The target is a tail protein: MLMTNKIPKDQLIAVAESFAGVSRFADACYRYYYYHDQASRDYLLSSLAVEFAEYLTKIPTKHHQPIINTALIEISYPQKNLSRSTFCAKERACCMGISRRQYYNLHAGEAIDNIIGNITGIAKVVAGKVREQLGINLKLGY

The starting nanobody, numbered sequentially along its chain: QVQLQESGGGLVQAGGSLRLSCAASGSNVPHGPMGWYRQAPGKQREFVAISSGRNKFYAGSVKGRFTISRDNAKNTVYLQMNSLEPEDTAVYYCNVEAGRREYWGQGTQVTVSA

In silico complex, binder last:
Amino acid sequence: MLMTNKIPKDQLIAVAESFAGVSRFADACYRYYYYHDQASRDYLLSSLAVEFAEYLTKIPTKHHQPIINTALIEISYPQKNLSRSTFCAKERACCMGISRRQYYNLHAGEAIDNIIGNITGIAKVVAGKVREQLGINLKLGY
Amino acid sequence: QVQLQESGGGLVQAGGSLRLSCAASGSNVPHGPMGWYRQAPGKQREFVAISSGRNKFYAGSVKGRFTISRDNAKNTVYLQMNSLEPEDTAVYYCNVEAGRREYWGQGTQVTVSA
């Protein structure tokens, strides 16, 4: 993605709060990724059965919440501008409360990567739409 | 290790259609969101469409004209572009995200003549 966002944080928050009409899931991705909004975090955790189901199909249900939670923790970590910023298997397994062996046996890494990519990709798209709307509002004088 | 290969670009008259394809290949093919960006000469790369799980998103300028679809079995994403306009002229890039990593294709040229 070309560029860090130049729009002041308070304008981004204000526009996001008025961003009615995008799906609740997309809004939660945006608010959590950029602002660590707690309600959005709770919504993402509750989205298992619908939004994340395809990433969890082969994983026992008892591990679904730990996987989502682990993905959310990794997203919140301030390393996103490094060339890659991925927790290692040991860190992820620890977050899930399981052994490294079990982490590999479950293929948990793929699930976590897919969920992170899903949330991150959607958040960036929503940020682009917010920026576009701000440009339209300035052009119209409102 | 992951390679993204775009195809389907070309020259088309205004009002025409093209279908772009992007196939992911390699030994560790990501299953994250796949999407399309474009860059016109002298402009910054801009978002076009993304398919992420059951969600699809479009740039406002292409909504209603472009349709993204995905074949998960082939790790391929498609962009059906209808009612093309000269302003759609750009290099179109495929993108996939997995974890906090991004993968990009080499791009395919789309040129729409008046």
């Amino acid at each position: 993605m070309l560029m860090t966002n130049k729009i002041p944080k308070d304008q981004l928050i204000a526009v996001a709060e008025s961003f009615a009409g995008v799906s609740r899931f997309a809004d939660a991705c945006y608010r959590y990724y950029y602002y660590h909004d707690q309600a959005s975090r709770d919504y993402l955790l509750s989205s298992l059965a619908v939004e994340f189901a395809e990433y969890l199909t082969k994983i026992p249900t008892k591990h679904h919440q730990p996987i989502i939670n682990t993905a959310l923790i990794e997203i919140s970590y301030p390393q996103k501008n490094l060339s890659r910023s991925t927790f290692c298997a040991k860190e992820r397994a620890c977050c899930m409360g399981i052994s490294r062996r079990q982490y590999y046996n479950l293929h948990a890494g793929e699930a976590i990567d897919n969920i992170i990519g899903n949330i991150t990709g959607i958040a960036k798209v929503v940020a682009g739409k917010v920026r576009e709307q701000l440009g339209i509002n300035l052009k119209l004088g409102y | 290790q992951v390679q993204l290969q775009e195809s389907g670009g070309g020259l088309v008259q205004a009002g025409g259609s093209l279908r772009l394809s992007c196939a992911a290949s390699g030994s560790n093919v990501p299953h994250g969101p796949m999407g399309w960006y474009r860059q016109a000469p002298g402009k910054q790369r801009e978002f076009v469409a993304i398919s992420s799980g059951r969600n699809k998103f479009y740039a406002g300028s292409v909504k209603g004209r472009f349709t993204i679809s995905r074949d998960n079995a082939k790790n391929t994403v498609y962009l059906q572009m209808n009612s093309l306009e000269p302003e759609d002229t750009a290099v179109y890039y495929c993108n996939v995200e997995a974890g906090r990593r991004e993968y990009w294709g080499q791009g395919t040229q789309v040129t729409v003549s008046a």

All structures and changes in binding described here are computational predictions, and none has been checked by measurement.

Trial 1 makes the edit R100->K in the binder's CDR3 and is predicted to bind worse. The arginine hydrogen-bonds to the backbone of target E74 and Y77 and rests against I75 and S85. Lysine keeps the positive charge, but the variant cannot be placed reliably on the target, so no new contacts explain the loss. The starting design remains the current lead.

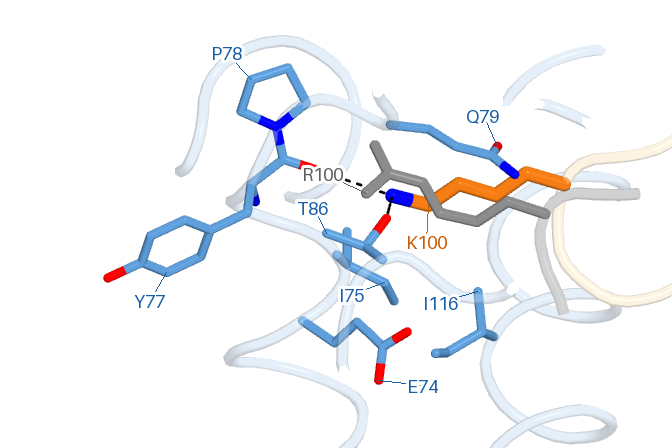
R100->K near target E74, I75 and Y77, with the old side chain gray, the new one orange and target residues blue. Only one of the repeated predictions is pictured each time, with dashes for its possible hydrogen bonds; some don't hold up in repeat predictions, and the text doesn't count them.

Trial 2 tries P33->A in CDR1, and the model expects better binding. Proline lies against target G117 and N118; alanine keeps only the N118 contact, while binder S52 also settles against N118. Removing the rigid ring may let the neighboring loops fit this helix more comfortably. A33 joins the current lead.

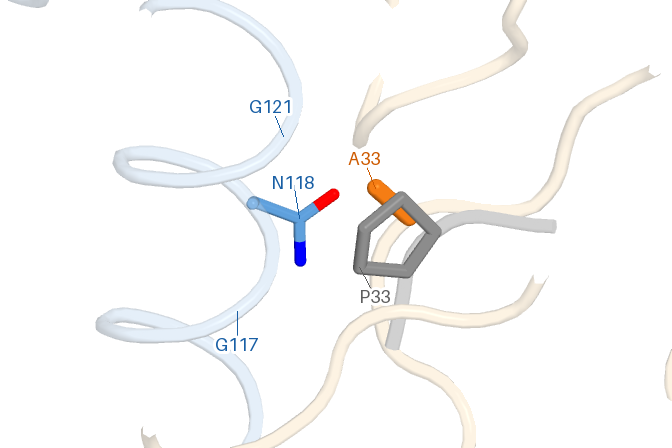
P33->A beside target G117, N118 and G121.

Trial 3 combines G32->A/G53->N/E97->D/R100->T and is predicted to bind far worse. In the current lead, G32 in CDR1 grazes target Y55, N114 and N118, and G53 in CDR2 makes a backbone hydrogen bond to N118. In CDR3, E97 forms a salt bridge with target K124, and R100 reaches the backbone of E74 and Y77. The variant has no dependable pose. Added bulk at the glycines or lost reach in CDR3 could be responsible, but no edit can be singled out, and none is kept.

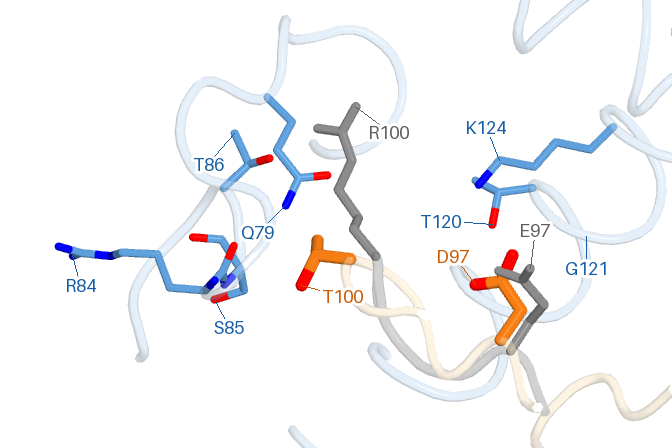
R100->T and E97->D, with target S85, T86, G121 and K124.

Trial 4 applies R100->K to the current lead, and predicted binding is about the same. Lysine preserves the hydrogen bonds to the backbone of target E74 and Y77 and the contact with I75, and also touches E74 and T86. Either long, positive side chain seems able to serve here, although the contacts do not explain why trial 1 differed. R100 stays.

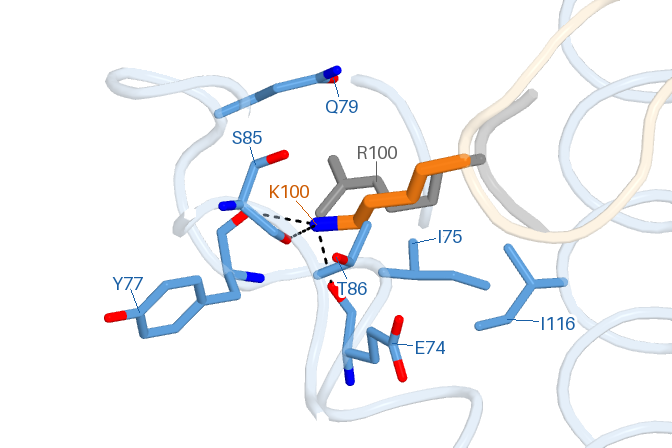
R100->K among target E74, I75, Y77 and T86.

In trial 5, I50->R in CDR2 is predicted to bind better. Both side chains lie against target G121 and V125, arginine presumably using its hydrocarbon stem. Elsewhere, binder F57 trades target S23 for V125, and framework R70 gains a salt bridge with target E54. Binder A33 and E97 lose touch with target N118 and G121, respectively. The benefit may therefore come from a small shift of the whole binder. R50 is carried forward.

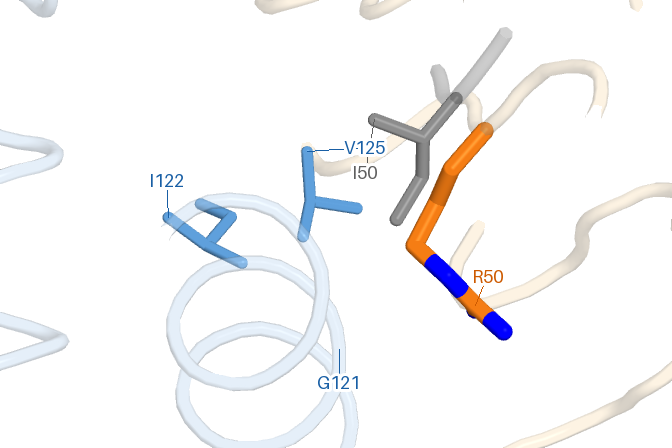
I50->R next to target G121, I122 and V125.

Trial 6 tests R100->K alongside R50, with essentially no change in predicted binding. The hydrogen bonds to the backbone of target E74 and Y77 survive, and a contact with S85 gives way to one with I75. This looks like an even exchange, and the current lead keeps its arginine.

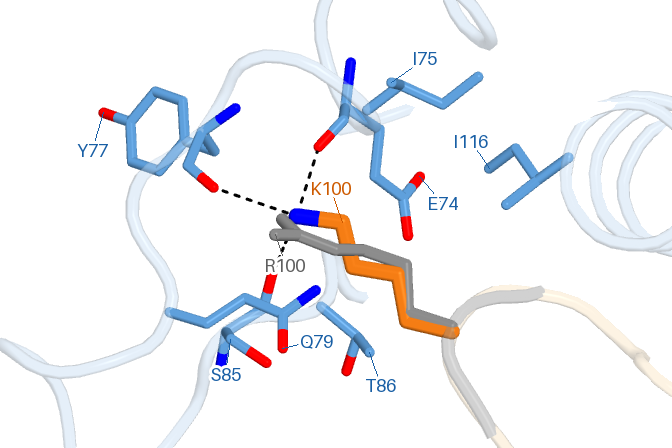
R100->K with target E74, I75, Y77 and S85.

Trial 7 introduces A33->L, which is expected to bind worse. Alanine only brushes target Y55, G117 and N118, whereas leucine presses against N118; binder R100 also exchanges target S85 for Q79. Since alanine fares better than both proline and leucine, this spot probably has little room, and an added contact need not be a gain. A33 is retained.

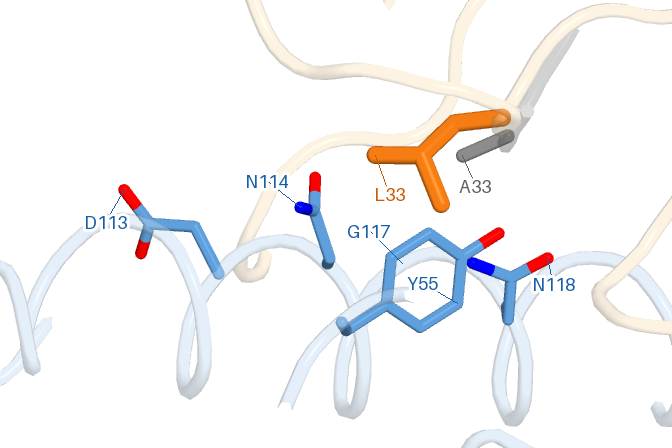
A33->L facing target Y55, G117 and N118.

For trial 8, E102->M in CDR3, the prediction is far worse binding. The glutamate forms a salt bridge with target K124, which uncharged methionine cannot replace, and the variant finds no trustworthy placement. This suggests that the charge pair is an important anchor. E102 stays.

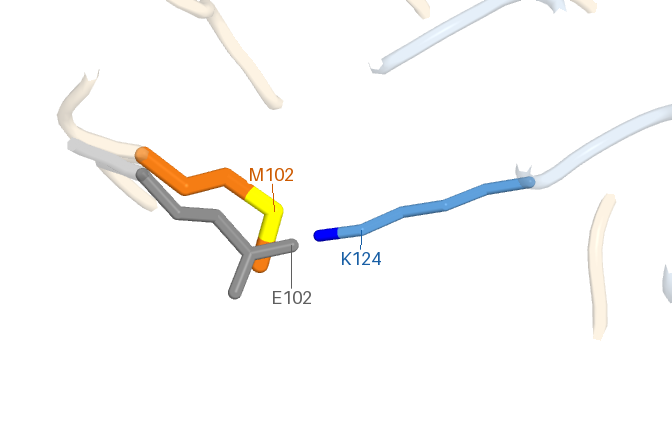
E102->M near target K124, with the variant laid onto the earlier design's pose.

Trial 9 makes S52->A in CDR2 and is predicted to bind better. Serine hydrogen-bonds to target N118, including its backbone, and touches N118 and I122. Alanine gives up the bonding but keeps the close fit to both. Binder A33 regains contact with N118, while binder H31 loses a backbone hydrogen bond to target Y55. A buried hydroxyl must repay the cost of shedding water, so beside greasy I122 a methyl group may be the better bargain. A52 enters the current lead.

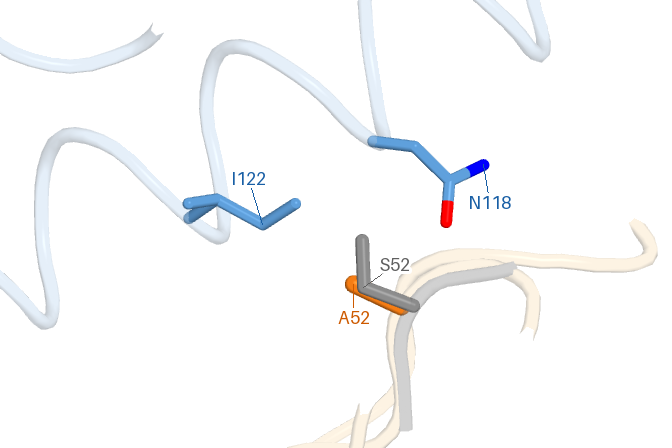
S52->A against target N118 and I122.

Trial 10 brings together P30->R/H31->F/A98->F/R100->K, and predicted binding is better. In CDR1, proline 30 scarcely reaches target N114, but arginine makes a backbone hydrogen bond to it; position 31 loses its own such bond and now only skims N114. Binder V29 gains contact with target E110. In CDR3, F98 covers target D113 and N114, where alanine hardly met the helix. K100 bonds to the backbone of target E74 and S85 instead of E74 and Y77, and nestles against I75 and T86. Broader coverage of the helix may help, but no edit can take the credit alone. All four are carried forward.

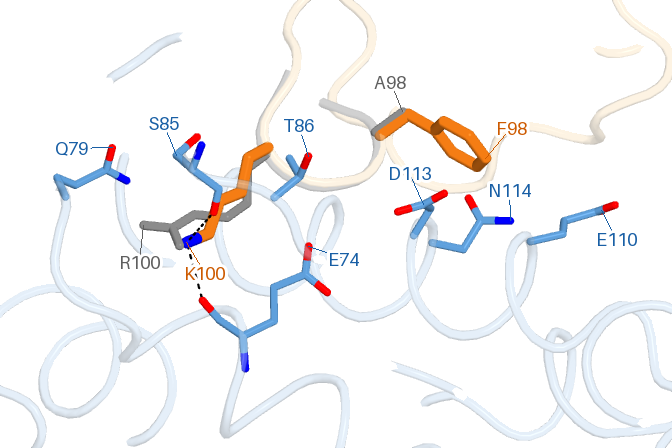
R100->K and A98->F, with target E74, S85, T86, D113 and N114.

Trial 11, G32->R/R50->K/F57->L/F98->R, is predicted to bind far worse. Binder G32 makes backbone hydrogen bonds to target Y55 and N114, whereas R32 bonds only to N114. K50 keeps arginine's contacts with target G121 and V125. L57 still touches target I122 and V125 but misses A26, and R98 replaces the ring's contacts with a salt bridge to target D113. Binder F31 gains contacts with target E54 and Y55, while V29 leaves target E110. The new interactions apparently cannot offset the lost fit, though the blame cannot be apportioned. The current lead is unchanged.

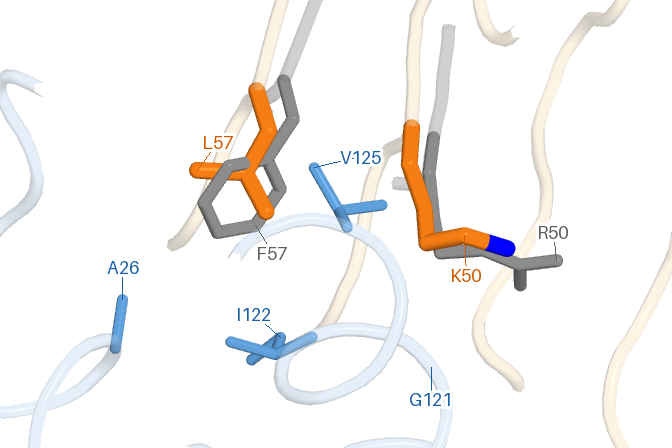
R50->K and F57->L beside target A26, G121, I122 and V125.

Trial 12 makes F57->K in CDR2, and modelled binding is far worse. The phenylalanine sits on a hydrophobic patch formed by target A26, I122 and V125. With lysine, no reliable pose emerges, plausibly because a flexible, charged chain is a poor cover for that patch. F57 is kept.

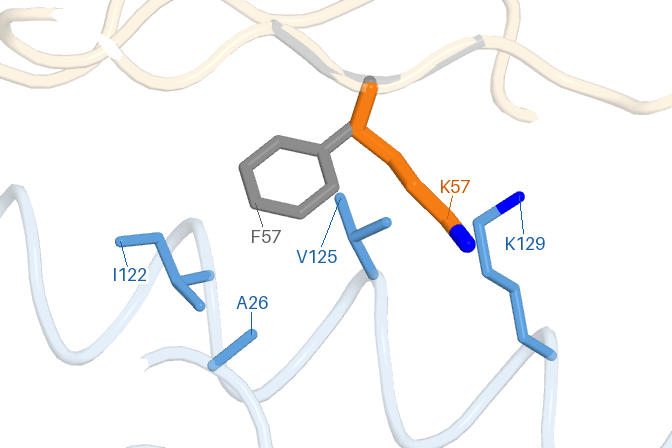
F57->K near target A26, I122, V125 and K129, with the variant laid onto the earlier design's pose.

In trial 13, G99->R in CDR3 is predicted to bind worse. Glycine makes a backbone-to-backbone hydrogen bond with target D113. Arginine loses it, gaining a salt bridge with D113 and hydrogen bonds to target T86 and the F87 backbone, but also approaching the like-charged target R92. The lost backbone pairing and the repulsion probably outweigh the gains, so G99 stays.

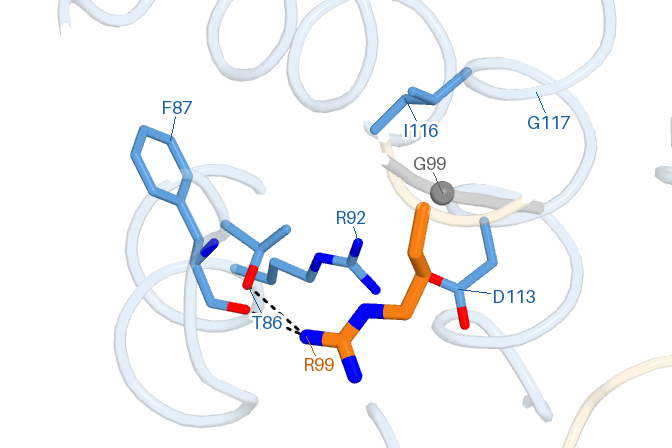
G99->R among target T86, F87, R92 and D113.

Trial 14 tries R101->S in CDR3, and expected binding hardly moves. Neither side chain holds a lasting contact with the target, which likely explains the tolerance, although binder A52 loses touch with target N118. The current lead retains R101.

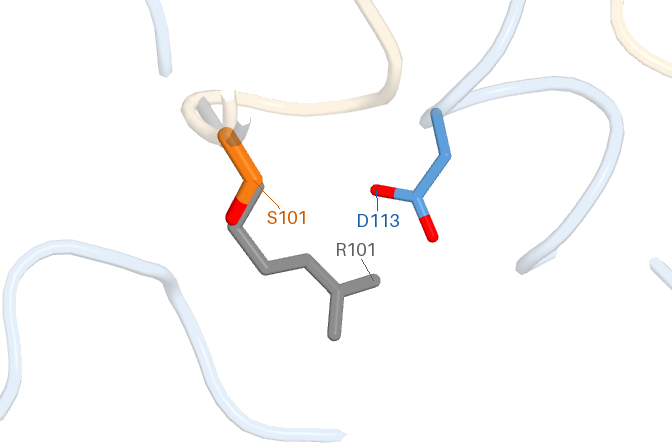
R101->S, shown with target D113.

With G99->L in trial 15, the design is predicted to bind far worse. Leucine touches target T86 and D113 but, like arginine, forfeits the backbone bond to D113. Binder V29, F98 and K100 lose contacts with target E110, N114 and E74, respectively, while F31 gains Y55 and E97 gains G121. Both replacements suggest that a bulky side chain keeps this loop from lying close to the helix. The edit is dropped.

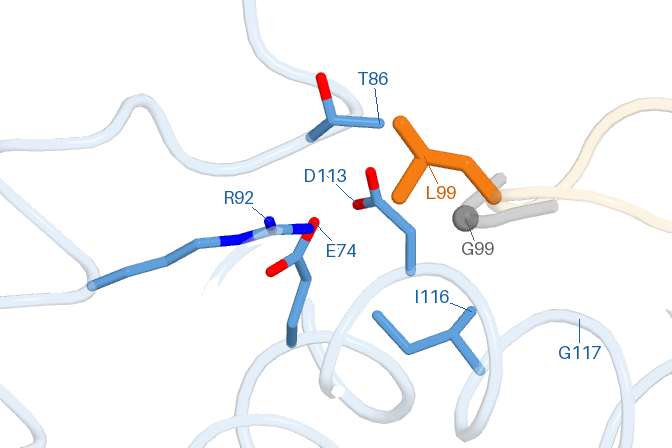
G99->L among target T86, R92, D113 and I116.

The best design overall comes from trial 10 and carries P30->R/H31->F/P33->A/I50->R/S52->A/A98->F/R100->K. Its interface is modelled with confidence, and it is predicted to bind far better than the start.

Its sequence is: QVQLQESGGGLVQAGGSLRLSCAASGSNVRFGAMGWYRQAPGKQREFVARSAGRNKFYAGSVKGRFTISRDNAKNTVYLQMNSLEPEDTAVYYCNVEFGKREYWGQGTQVTVSA

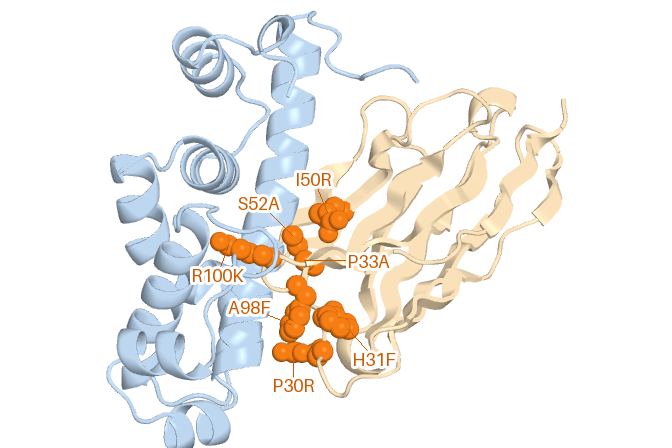
The final complex, with the target pale blue, the binder pale orange and side chains that differ from the start as orange spheres.

The predictions favor a binder that lies close along the target helix running from E110 to K129. They favor alanine at binder positions 33 and 52, beside target N118, and glycine at 99, where the backbone pairs with target D113. Glycines 32 and 53 also bond through their backbones, though neither is tested alone. Binder F57 covers the hydrophobic patch of target A26, I122 and V125, with F47 and R50, preferred over isoleucine, also meeting V125. Target K124 calls for acidic partners at binder 97 and 102, with the direct evidence at 102.

Position 100 suits a long, positive hydrogen-bond donor, with lysine matching arginine except in the starting design, and 101 tolerates serine. R30, F31 and F98 are supported only as part of a group. The predictions argue against bulk at 33 or 99, lysine at 57 and removing the negative charge at 102, and they show that extra contacts alone do not make a better design.